# Mutations in a minibinder against S-adenosylmethionine tRNA ribosyltransferase

The target is a bacterial S-adenosylmethionine tRNA ribosyltransferase.

Target sequence: MDREDAARRMTLTLLAARAPDATICPSEVARALSPDHWRDEMLRVHAATDLLAEQGAVQLSWKGTPMPVRSGPYRIALSRP

Starting binder: SGELSEADLKDEGDDLVEFVAELVEEEGATSEAEIDAIFEKSFKQHFPPSERKYYPEFRKMFFKYLKENQ

The predicted pose of the binder on its target:
């Protein structure tokens, strides 16, 4: 239904609540969506994150190094103009 | 640099642990040997030789995470 859309909106909501250069991890988004069953949300969060990155809304990184395509552990930040 | 702050170490360890836990589930690994091999491979893939000294700590974090999230 709209569960992936909810994951996209939550990702942007959490990022908007942080400093502009802050990063969040995908499990933080999943926990916000479903605290008691957050692991069930992880696939949706990953898919939502991939879409947001393709659209240029977020940037993915690992250890501070940007990654254009999600590969391995990652953090999420708002894209900069 | 190969030097990690305490905050960076926790964040990077947590990120790796959560990633590998998902990977273990996706691959259907059930034996400790299979799970341990997946973790070691993932660690080496994402942490350069200068950071390999953190392996025992991250491995401990990983198996603790799995136990707590059964």
């Amino acid at each position: 239904m709209d569960r992936e859309d909810a994951a996209r909106r939550m990702t942007l909501t959490l990022l908007a609540a942080r400093a502009p250069d802050a990063t969040i991890c995908p499990s933080e988004v999943a926990r916000a969506l479903s605290p008691d069953h957050w692991r069930d949300e992880m696939l949706r969060v990953h898919a939502a994150t991939d879409l947001l990155a393709e659209q240029g809304a977020v940037q993915l990184s690992w250890k501070g190094t940007p990654m254009p395509v999600r590969s391995g552990p990652y953090r999420i930040a708002l894209s900069r103009p | 640099s190969g030097e990690l702050s305490e905050a960076d170490l926790k964040d990077e360890g947590d990120d790796l642990v959560e990633f590998v836990a998902e990977l273990v589930e996706e691959e259907g690994a059930t034996s400790e040997a299979e799970i341990d091999a997946i973790f070691e491979k993932s660690f080496k893939q994402h942490f350069p030789p200068s950071e390999r000294k953190y392996y025992p700590e991250f491995r401990k974090m990983f198996f603790k995470y799995l136990k707590e999230n059964q």

All structures and binding changes described here are computational predictions, not experimental observations.

## Step 1: D to W at position 15

In the binder's first helix, D15 rests against target W62 and forms a salt bridge with target R75. Tryptophan here is predicted to diminish binding sharply. The variant has no reliable bound pose, probably because the bulky, neutral ring fits poorly and cannot replace the charge pairing.

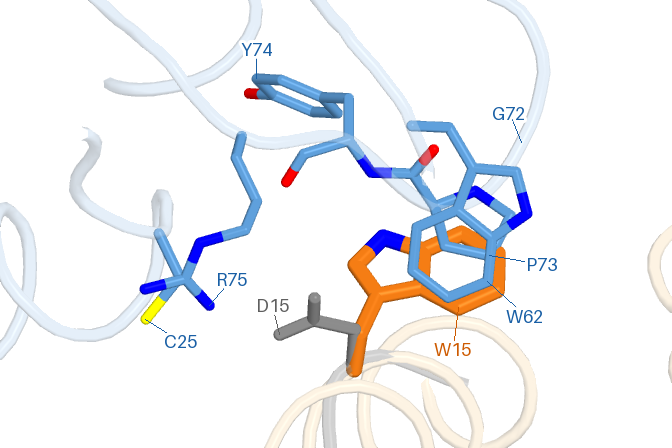
D to W at position 15, overlaid on the earlier pose, with the old side chain gray, the new one orange and target residues, including W62 and R75, blue. In every panel, a dashed line is a polar contact in that particular model; some don't hold up in repeat predictions, and the text doesn't count them.

## Step 2: E to S at position 22

Farther along that helix, E22 lies against target M42 and H46 and hydrogen-bonds to the histidine. The mutation is predicted to diminish binding. Serine keeps the hydrogen bond but loses the packing, and new contacts elsewhere with target P73 and L43 apparently do not compensate.

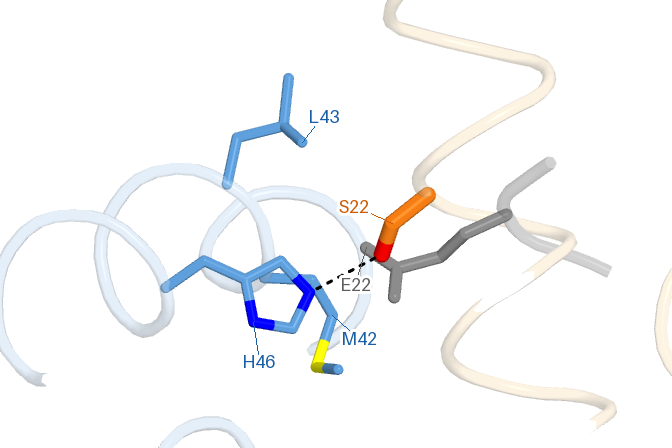
E to S at position 22, with target M42, L43 and H46.

## Step 3: F to E at position 19

The ring of F19, also in the first helix, covers target G72 and P73. With glutamate, predicted binding is greatly diminished. E19 reaches the same residues, but the binder shifts, losing the salt bridge to target R75 and a hydrogen bond to target S27. A carboxylate probably suits this largely nonpolar patch poorly.

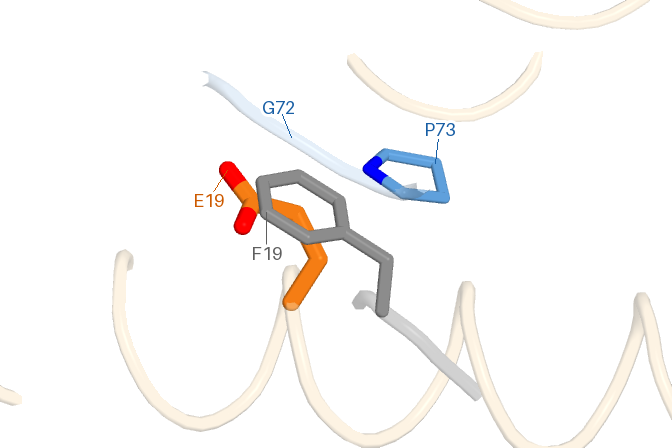
F to E at position 19, with target G72 and P73.

## Step 4: E to Y at position 12

Earlier in the first helix, E12 contacts target W62 and K63. Tyrosine is predicted to boost binding, and it enters the baseline. Y12 packs against K63, where its ring may offer the lysine's hydrocarbon stem a broader surface.

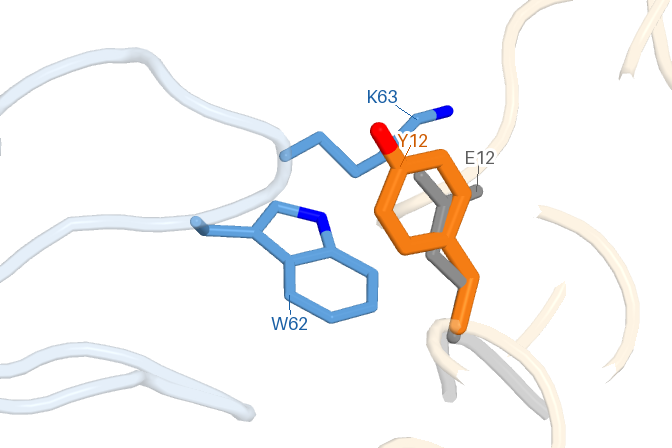
E to Y at position 12, with target W62 and K63.

## Step 5: L to S at position 16

L16 of the first helix only grazes target P73. Replacing it with serine is predicted to diminish binding. S16 makes marginal contact with target W62 and P73, while binder D15 loses its packing on W62. Leucine may support the helix and its neighbors better than a small polar residue can.

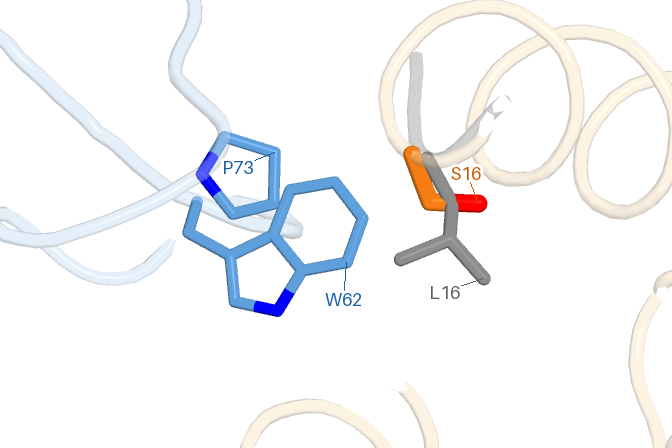
L to S at position 16, with target W62 and P73.

## Step 6: H to Y at position 46

The binder's own H46, in its second helix, sits against target W62 and P73. A boost in binding is predicted for tyrosine, which is carried forward. Y46 retains both contacts, adds target G72 and makes a backbone hydrogen bond to W62. Elsewhere, binder D11 gains a salt bridge to target R75. The larger ring probably covers the glycine and proline loop more fully.

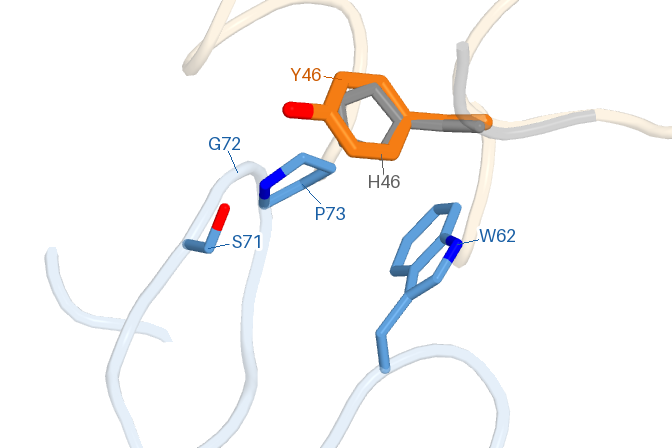
H to Y at position 46, with target W62, S71, G72 and P73.

## Step 7: D to K at position 11

In the first helix, D11 both packs against target R75 and pairs with its charge. Lysine is predicted to boost binding and joins Y12 and Y46 in the baseline. K11 keeps the packing without the salt bridge, and binder D15 regains contact with target W62. Charge alone does not explain the gain; D15 may settle better without a second acid competing for R75.

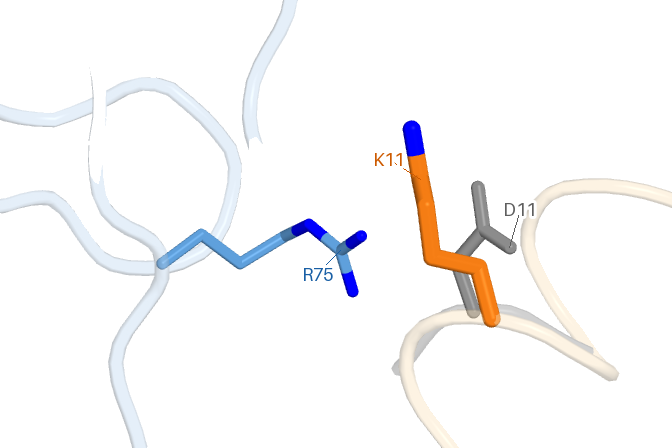
D to K at position 11, with target R75.

## Step 8: E to W at position 51

From the binder's third helix, E51 forms a salt bridge with target K63. Predicted binding diminishes steeply with tryptophan, and no dependable pose emerges. The lost charge pair is a likely cause, perhaps compounded by bulk.

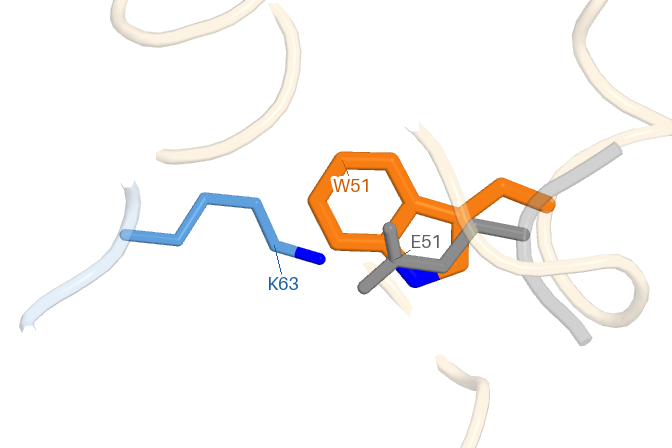
E to W at position 51, with target K63.

## Step 9: F to I at position 19

Binder F19 still lies over target G72 and P73. Isoleucine is predicted to diminish binding severely. It touches the same pair, which suggests that hydrophobic contact is insufficient and that the flat shape of the ring matters.

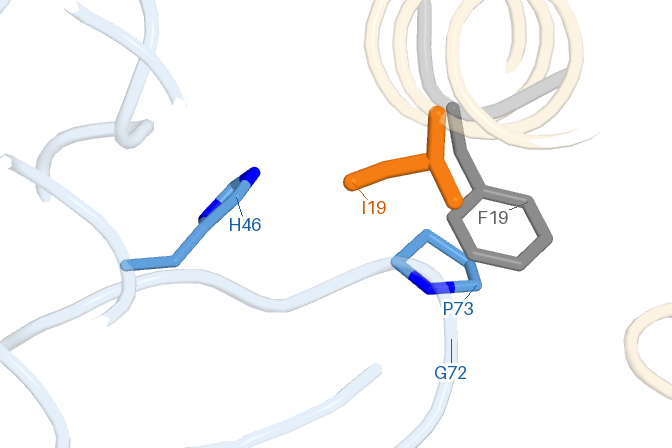
F to I at position 19, with target H46, G72 and P73.

## Step 10: Y to K at position 65

Y65, in the third helix, lightly brushes target W38 and R39. The prediction for lysine is diminished binding. K65 comes close to target R31, and repulsion between the positive charges may outweigh new contacts elsewhere with target W38 and K63.

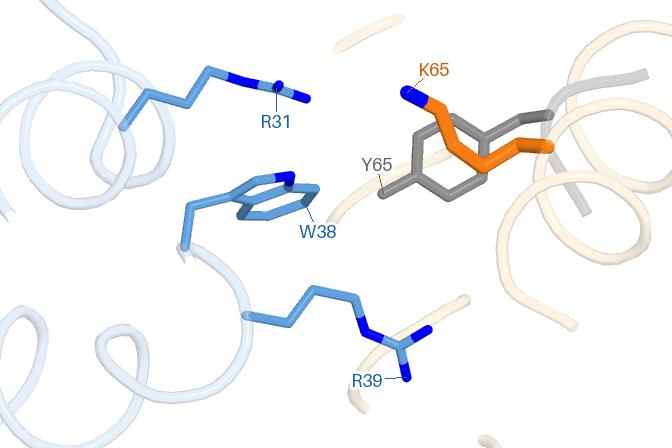
Y to K at position 65, with target R31, W38 and R39.

## Step 11: E to K at position 51

This mutation reverses the charge of binder E51, the salt-bridge partner of target K63. It is predicted to diminish binding greatly. The binder adopts a different pose, with K51 just reaching target S71. Together with step 8, this suggests that the acid helps fix the binder's orientation.

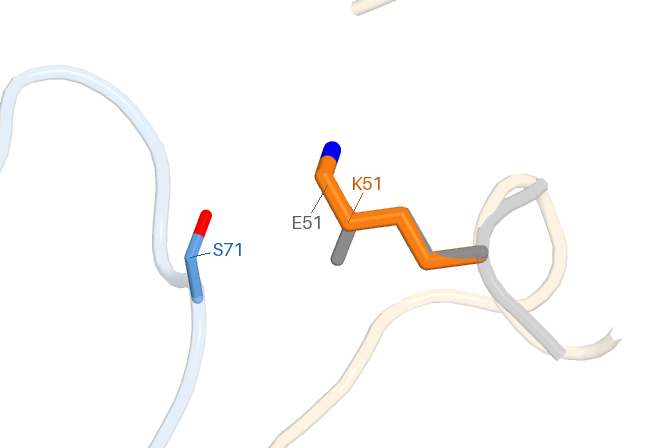
E to K at position 51, with target S71 and the old binder overlaid on the new pose.

## Step 12: D to E at position 15

In the baseline, binder D15 contacts target W62 and R75, forming a salt bridge with the arginine. Lengthening it by a methylene group is predicted to diminish binding strongly. E15 keeps the salt bridge and the W62 contact, but packs against target C25 instead of R75. The site seems to require a short side chain as well as a charge.

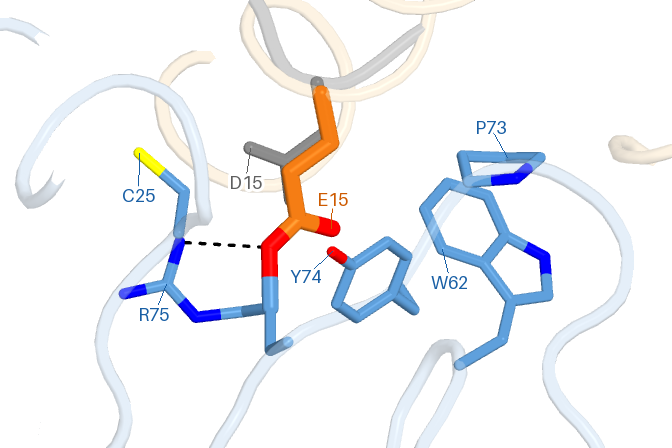
D to E at position 15, with target C25, W62 and R75.

## Step 13: F to Y at position 19

Tyrosine adds a hydroxyl to the binder ring that covers target G72 and P73. Predicted binding is essentially unchanged, and the baseline keeps F19. Y19 makes the same contacts, consistent with the aromatic ring being the important feature.

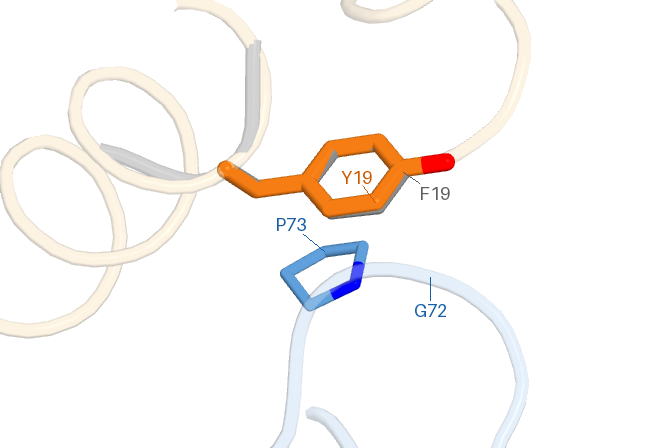
F to Y at position 19, with target G72 and P73.

## Step 14: Y to P at position 46

Binder Y46 spans target W62, G72 and P73, with a backbone hydrogen bond to W62. Proline is predicted to diminish binding. It adds a backbone hydrogen bond to target K63 but gives up G72. Reduced coverage is a plausible cause, and proline may also strain the second helix.

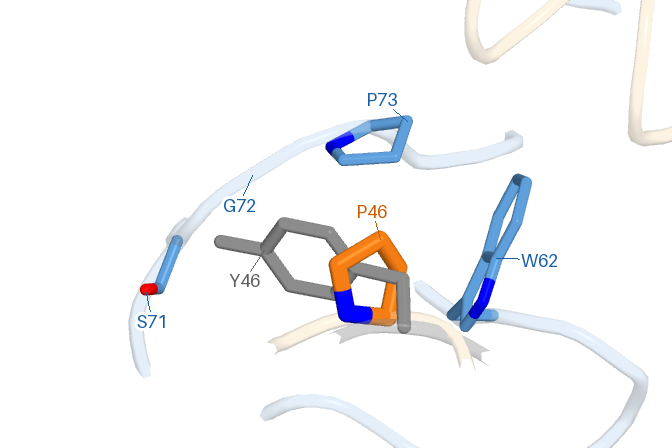
Y to P at position 46, with target W62, S71, G72 and P73.

## Step 15: F to V at position 19

Valine places a small, branched side chain where binder F19 meets target G72 and P73. Binding is predicted to diminish by a wide margin. The variant cannot be placed with confidence, perhaps because valine supplies too little of the surface that the ring provides.

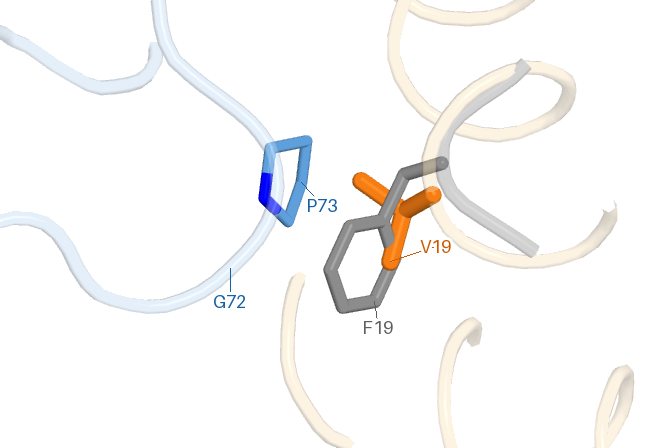
F to V at position 19, overlaid on the earlier pose, with target G72 and P73.

## Step 16: F to T at position 19

Threonine, shaped like valine but polar, replaces the same ring over target G72 and P73. It is predicted to diminish binding. T19 keeps both contacts, so the missing aromatic face is again the likely cause. The contacts do not explain why the loss is milder than with valine or isoleucine.

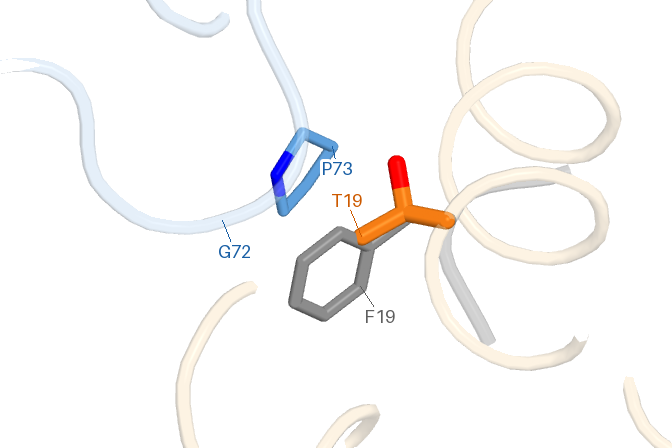
F to T at position 19, with target G72 and P73.

## The design with K11, Y12 and Y46

The best design combines D to K at position 11, E to Y at position 12 and H to Y at position 46. Together, these mutations are predicted to boost binding greatly over the start, and the interface is modelled with confidence.

Final binder: SGELSEADLKKYGDDLVEFVAELVEEEGATSEAEIDAIFEKSFKQYFPPSERKYYPEFRKMFFKYLKENQ

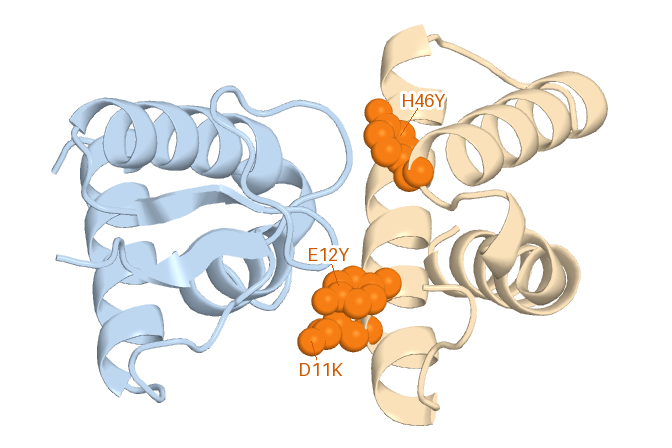
The final complex, with the target pale blue, the binder pale orange and the mutated side chains as orange spheres.

## What the target wants from a binder

The predictions favor aromatic rings over the target loops that carry W62, K63, G72 and P73. In the final binder, Y12 meets W62 and K63, F47 meets W62, and Y46 spans W62, G72 and P73. Binder position 19 does about equally well with phenylalanine or tyrosine.

They also favor precisely placed acids on the binder: a short D15 for target R75, E51 for target K63, and E22 for target M42 and H46. Binder E18 engages target S27 and R31, although no mutation tests it. Not every salt bridge is worth keeping, since lysine is preferred to aspartate at binder position 11.

The binder changes to avoid, by these predictions, are nonaromatic residues at 19, larger side chains at 15, loss of the acid at 51, serine at 16 or 22, proline at 46, and a positive charge at 65 beside target R31.